Student: How does a nanobody grip a site where greasy side chains, which favor burial, lie among charged ones, which favor water? The target is a DNA mismatch repair protein MutS-like N-terminal domain-containing protein from Bacteroidales.

Target sequence: MNGKPNVEPPWMSLKRLIETRMVEILCKEQGNRKYIRLYGAGEYWHAYEESACQLSRIFTECETALFRHKDYPFPVVMVSIPDSELRTYIRQHIPVCDKPDYKKLLVAELSVSEYRAWHEHAVKEFL

Starting nanobody: DVQLVESGGGLVQAGGSLRLSCAASGFNFSKYFMYWGRQAPGKGREWVSGIRRSGGRTYYADSVKGRFTISRDNAKNTLYLQMNNLKPEDTALYYCARFSIGFDMEEYWGQGTQVTVSS

Here is the predicted structure of the unmutated complex.
Amino acid sequence: MNGKPNVEPPWMSLKRLIETRMVEILCKEQGNRKYIRLYGAGEYWHAYEESACQLSRIFTECETALFRHKDYPFPVVMVSIPDSELRTYIRQHIPVCDKPDYKKLLVAELSVSEYRAWHEHAVKEFL
Amino acid sequence: DVQLVESGGGLVQAGGSLRLSCAASGFNFSKYFMYWGRQAPGKGREWVSGIRRSGGRTYYADSVKGRFTISRDNAKNTLYLQMNNLKPEDTALYYCARFSIGFDMEEYWGQGTQVTVSS
Repeated sequence: MNGKPNVEPPWMSLKRLIETRMVEILCKEQGNRKYIRLYGAGEYWHAYEESACQLSRIFTECETALFRHKDYPFPVVMVSIPDSELRTYIRQHIPVCDKPDYKKLLVAELSVSEYRAWHEHAVKEFL
Repeated sequence: DVQLVESGGGLVQAGGSLRLSCAASGFNFSKYFMYWGRQAPGKGREWVSGIRRSGGRTYYADSVKGRFTISRDNAKNTLYLQMNNLKPEDTALYYCARFSIGFDMEEYWGQGTQVTVSS
């Protein structure tokens, strides 16, 4: 029997998230010192910039990625964790916003100097 | 000059095994999600298997689960697909690909390696 038409790979949802929402996401990160904003795509949760910095300090085996977006002049650092790890974490850290594809966690404040140092290090390690 | 070069294809009888390799160059291989796709004659392209940069999370199309294993060796810049218990419907051109999420990074595909499974 004939094969089925093309089935979309499970990882394409991340590409769509970045292509359609990155400016909104990065605007929310400017001045963010106390929240981790998480965006669901695939079976993973993704955080950006200040939120990514905070996430990486909680989940030391997270995945870090670097990319550029046409409407943002600097490299964007993204950190990703599996859904299973987030579910375990939020049992003891109730989100202040909890939606099927978005979560917001309150965390200890992040200094600007800590974020800038982390960002510079992440860029160097990726390159 | 991103390059992805597949090898290891060939003719095999049903029930047999093959191991495909994809040699990557021109980019930092260890930083990218990689995947295998295939295209049978007269059919559209379909995804087969994907692997995150660390090698810890793998993905398989339902048609190949339990038979195919994707892996990577980041030190050798190589992506692998171990194909066991091959069936005639696995006959296709198999290609590896680099997944891209940024606007300044394009997806790249290799030229592919032919796998033909005879009954």

Tutor: It has to cover the nonpolar surface while leaving the charges solvated or paired. Every structure and binding effect here is computed, not measured. Numbering runs sequentially along each chain rather than by an antibody scheme, and all mutations are in the binder.

Student: The first trial combines Arg57His and Phe99Tyr. Arg57 forms a salt bridge with target Glu43 and touches target Tyr44, while Phe99 lies against target Trp11 and Lys15. What happens?

Tutor: Predicted binding is weaker than for the parent sequence, meaning the best design so far, which changes only when a variant beats it. No reliable pose emerges, so losing the charge pair is just a possible cause.

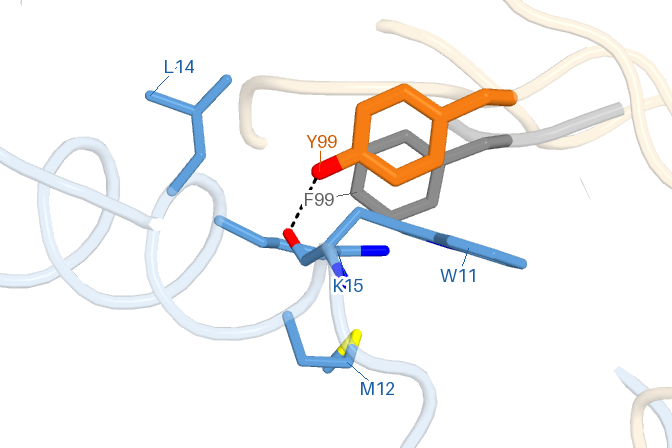
Phe99Tyr near target Trp11 and Lys15, with the old side chain gray, the new one orange and target residues blue. Throughout, dashed lines are the polar contacts of just the one model drawn; the description keeps to bonds found in a majority of the models.

Student: What about Phe99Asp, at that same Trp11 contact, with Asp104Gly, where the aspartate only grazes target Arg68?

Tutor: The pair is predicted to be damaging. The geometry is uncertain, but a carboxylate would probably cover tryptophan poorly.

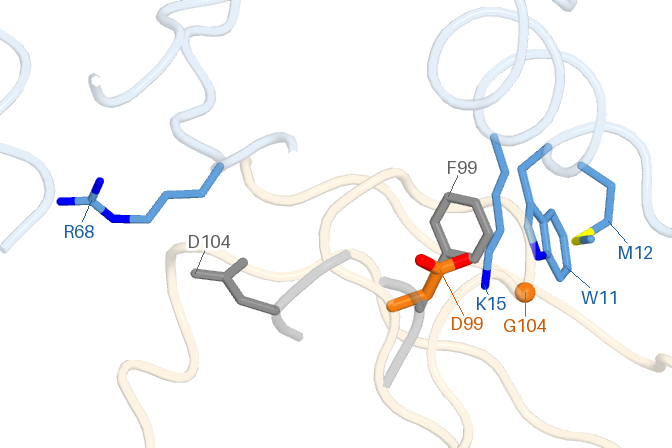
Phe99Asp and Asp104Gly, overlaid on the parent's pose, near target Trp11, Lys15 and Arg68.

Student: Next come Tyr35Arg and Phe103Lys. Tyr35 touches target Trp11. Phe103, in CDR3, lies along target Arg68, His69 and Lys70, with a backbone hydrogen bond to that arginine.

Tutor: Predicted binding is much weaker, with no dependable pose. Positive charges may suit neither the tryptophan nor that basic loop.

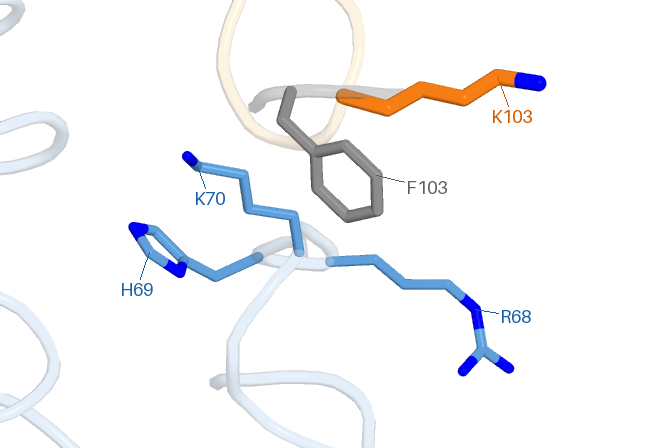
Phe103Lys beside target Arg68, His69 and Lys70.

Student: And Phe103Leu, on that loop, with Gly50Met, where the glycine just brushes target Trp11?

Tutor: This is predicted to be very damaging. Methionine might crowd the tryptophan, though there is no trustworthy structure to check.

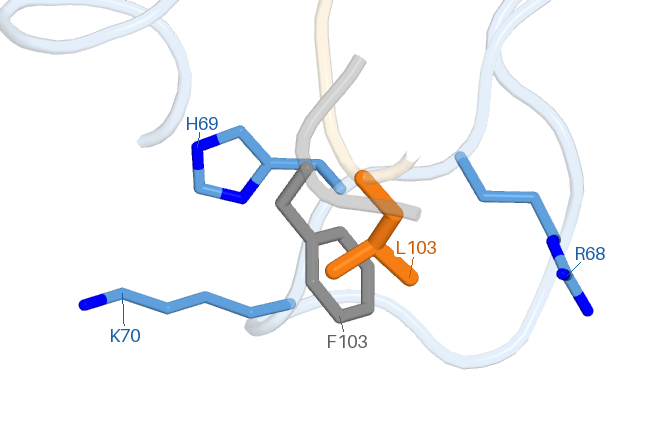
Phe103Leu beside target Arg68, His69 and Lys70.

Student: Phe33Trp alters a CDR1 contact with target Trp11, and Arg57Lys alters the partner of target Glu43. How do they fare?

Tutor: They give weaker predicted binding and an uncertain pose. The larger ring may fit badly, or lysine may pair less well than arginine.

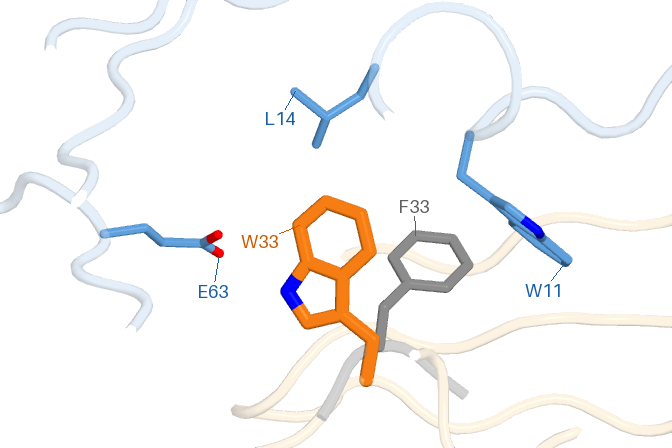
Phe33Trp near target Trp11, Leu14 and Glu63.

Student: Suppose Phe99Gln and Phe103His replace the rings on target Trp11 and the target's Arg68 loop?

Tutor: Predicted binding is weaker. With the placement unresolved, lost nonpolar cover on the tryptophan is only a guess.

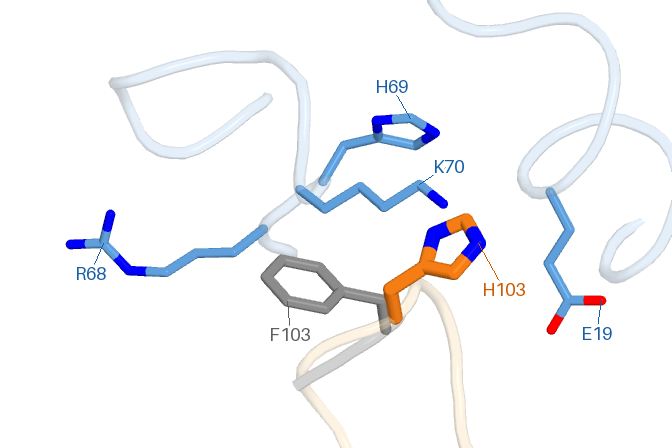
Phe103His near target Glu19, Arg68, His69 and Lys70.

Student: What of Phe103Glu, on the same loop, with Gly102Ile, where the glycine skims target Phe67 and Arg68?

Tutor: Together they are predicted to be very damaging. No clear pose results; perhaps branched isoleucine blocks a CDR3 shape that glycine allows.

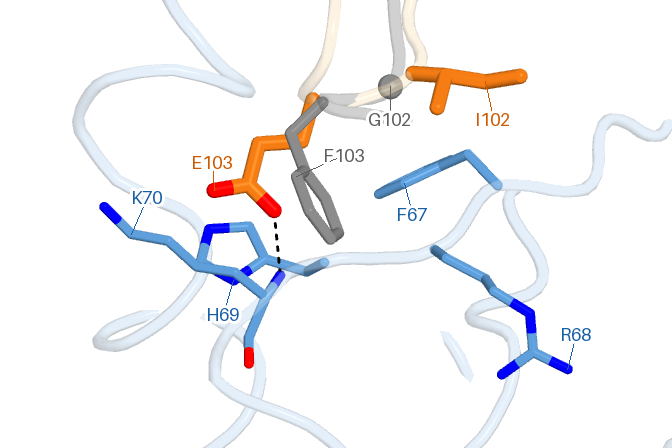
Phe103Glu and Gly102Ile beside target Phe67, Arg68, His69 and Lys70.

Student: Now Phe103Glu comes with Arg53Pro. Arg53, in CDR2, hydrogen-bonds to the backbone of target Thr64.

Tutor: Predicted binding is stronger, and both mutations enter the parent sequence. Pro53 rests against target Glu63, and Glu103 keeps the backbone bond and packing with target Arg68. Binder Tyr32 gains contact with target Phe126, while binder Ser100 loses its backbone bond to target Lys15. Proline may stiffen CDR2, and glutamate may suit the basic loop. The previous trial's loss could therefore reflect Gly102Ile, although no mutation is isolated.

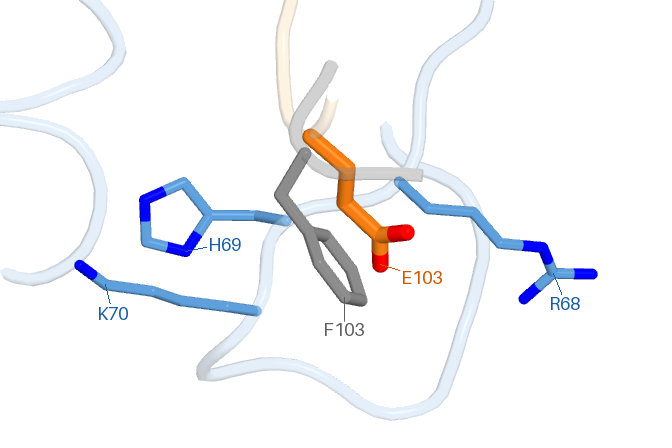
Phe103Glu beside target Arg68, His69 and Lys70.

Student: From that parent, what do Phe33Leu and Ile101Leu do? Phe33 touches target Trp11, and Ile101 now touches target Ile18 and Phe67.

Tutor: They are predicted to be highly advantageous, and both are carried forward. Leu33 still meets the tryptophan, while Leu101 adds target Leu14 to its contacts. Leucine branches farther from the backbone than isoleucine, which may fit this hydrophobic patch better, but either mutation could drive the gain.

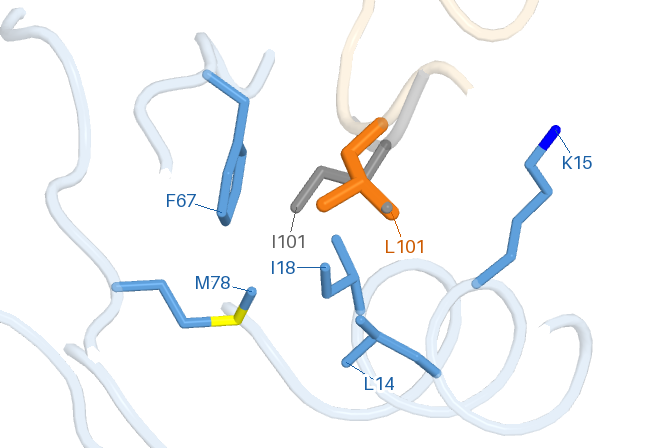
Ile101Leu among target Leu14, Ile18, Phe67 and Met78.

Student: Then Leu101Ile, in that patch, comes with Arg52Gly. Arg52 lies against target Tyr44 and Glu63, hydrogen-bonding to the first and forming a salt bridge with the second.

Tutor: Predicted binding is much weaker, and the pose shifts. Gly52 hardly reaches target Glu63, though binder Ser54 now bonds to it. Ile101 trades target Leu14 for Lys15, and packing on target Phe126 is lost. Removing the arginine's network plausibly contributes.

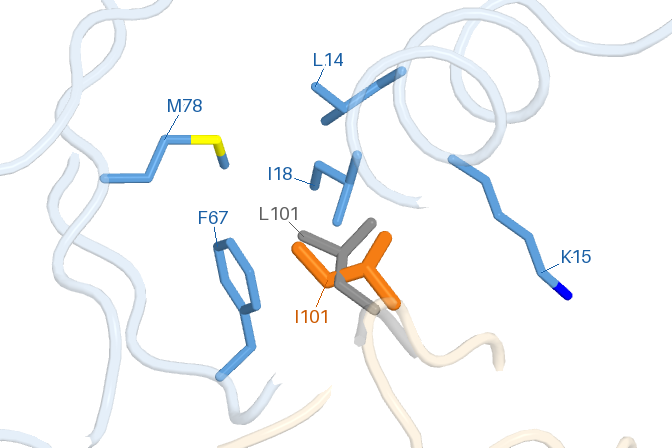
Leu101Ile among target Leu14, Lys15, Ile18 and Phe67.

Student: How about Ser54Thr and Phe99Tyr? Ser54 only grazes target Glu63, and Phe99 covers target Trp11 and Lys15.

Tutor: The combination is predicted to be very damaging. Thr54 stays marginal, while Tyr99 keeps the packing and adds hydrogen bonds to both target residues' backbones. These contacts don't explain the loss, though burying a hydroxyl can cost more than its bonds repay.

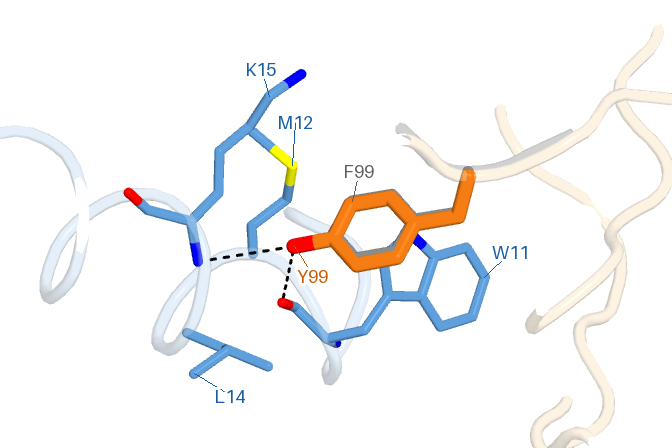
Phe99Tyr near target Trp11, Met12, Leu14 and Lys15.

Student: Next are Gly50Tyr, at the edge of target Trp11, and Tyr59Pro, where the ring rests on target Pro10 and Trp11.

Tutor: Much weaker binding is predicted. Tyr50 takes over those contacts, Pro59 makes no lasting ones, and binder Leu33 comes off the tryptophan. Bulk at position 50 may disturb the packing, or proline may distort the backbone, outweighing new polar contacts elsewhere.

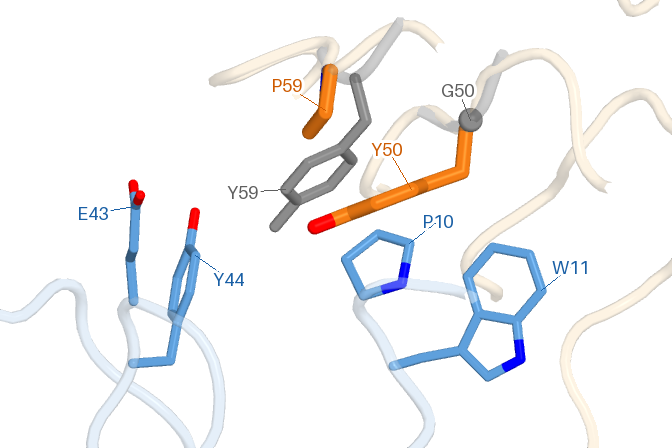
Tyr59Pro and Gly50Tyr near target Pro10, Trp11 and Tyr44.

Student: What if Leu33Phe, on target Trp11, accompanies Arg57His, at the salt bridge to target Glu43?

Tutor: Predicted binding is far weaker. Phe33 still touches the tryptophan, but His57 offers the glutamate only a hydrogen bond. Both the lost charge and the bulkier ring may matter.

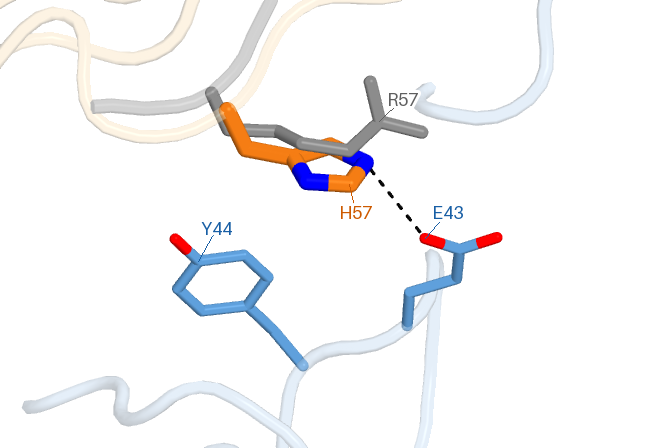
Arg57His beside target Glu43 and Tyr44.

Student: And Tyr32His with Leu33Tyr, where the old side chains touch target Phe126 and Trp11, respectively?

Tutor: That pair is predicted to be very damaging. Both contacts survive, and Tyr33 even reaches target Leu14, but binder Trp47 loses a hydrogen bond to the backbone of target Val7, and binder Pro53 leaves target Glu63. A ring at position 33 may push its neighbors out of place.

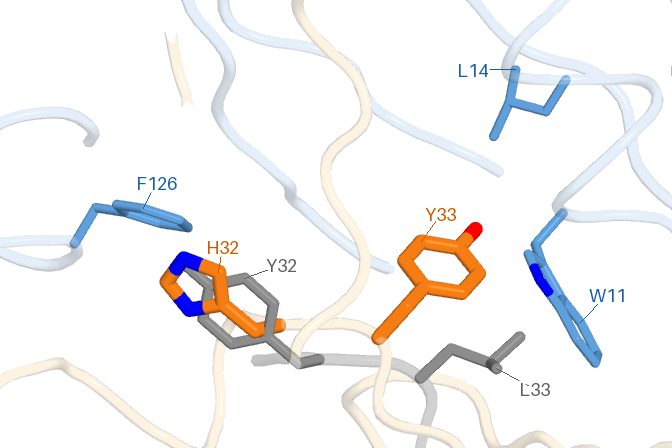
Leu33Tyr and Tyr32His near target Trp11, Leu14 and Phe126.

Student: Tyr35Leu changes a contact with target Trp11, and Arg52Tyr changes the partner of target Tyr44 and Glu63. What follows?

Tutor: Predicted binding is much weaker. Both new side chains keep the packing, but position 52 loses its salt bridge and hydrogen bond, and contacts with target Phe126 and Val7 drop away. Packing alone probably cannot replace the charge pair.

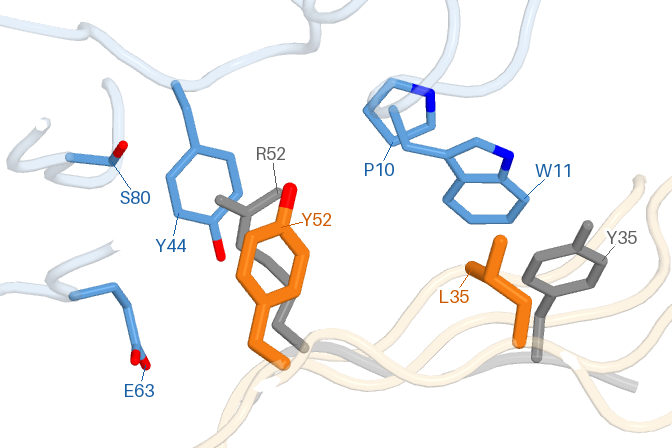
Arg52Tyr and Tyr35Leu near target Trp11, Tyr44 and Glu63.

Student: What about Tyr32Lys and Ser100Tyr? Tyr32 leans on target Phe126, and Ser100 scarcely meets target Lys15.

Tutor: They are predicted to be very damaging. Lys32 finds no stable partner, Tyr100 remains peripheral, and binder Asn28 loses its bond to the backbone of target Phe126. The aromatic contact may help hold CDR1 in place.

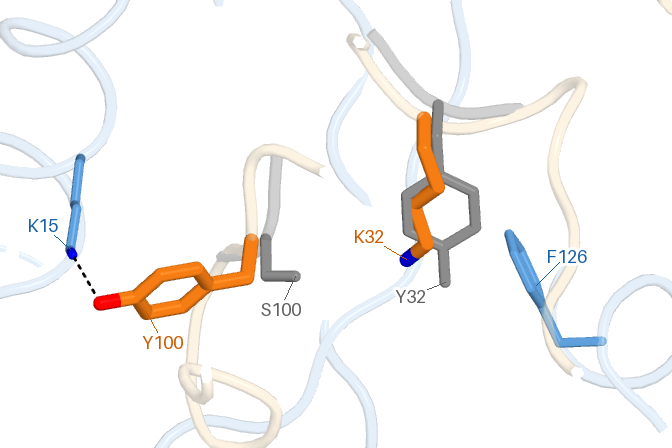
Ser100Tyr and Tyr32Lys near target Lys15 and Phe126.

Student: Which design comes out best overall?

Tutor: The one carrying Phe33Leu, Arg53Pro, Ile101Leu and Phe103Glu. Its predicted binding is much stronger than the starting nanobody's, and its interface is modelled with confidence.

Final nanobody: DVQLVESGGGLVQAGGSLRLSCAASGFNFSKYLMYWGRQAPGKGREWVSGIRPSGGRTYYADSVKGRFTISRDNAKNTLYLQMNNLKPEDTALYYCARFSLGEDMEEYWGQGTQVTVSS

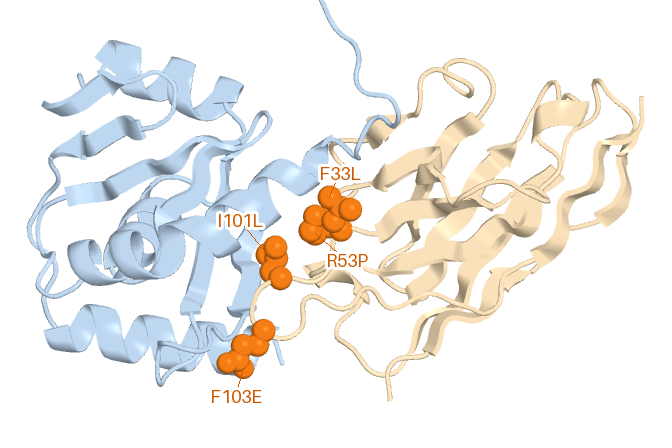
The whole final complex, with the target pale blue, the binder pale orange and side chains that differ from the start as orange spheres.

Student: So what does this target want from a binder?

Tutor: The predictions favor close nonpolar cover of target Trp11, supplied by binder Leu33, Tyr35, Trp47, Tyr59 and Phe99, with binder Leu101 against target Leu14, Ile18 and Phe67. Around that core they favor matched charges: binder Arg52 and Arg57 paired with target Glu63 and Glu43, and binder Glu103 along the basic loop, held by packing and bonds to its backbone. Binder Pro53 on target Glu63 and binder Tyr32 on target Phe126 add contacts at the rim.

Because the mutations come in pairs, each individual preference is an inference. Still, the predictions argue against bulk at binder Gly50 or Gly102, rings at position 33, more polar replacements for binder Phe99, and giving up either salt bridge.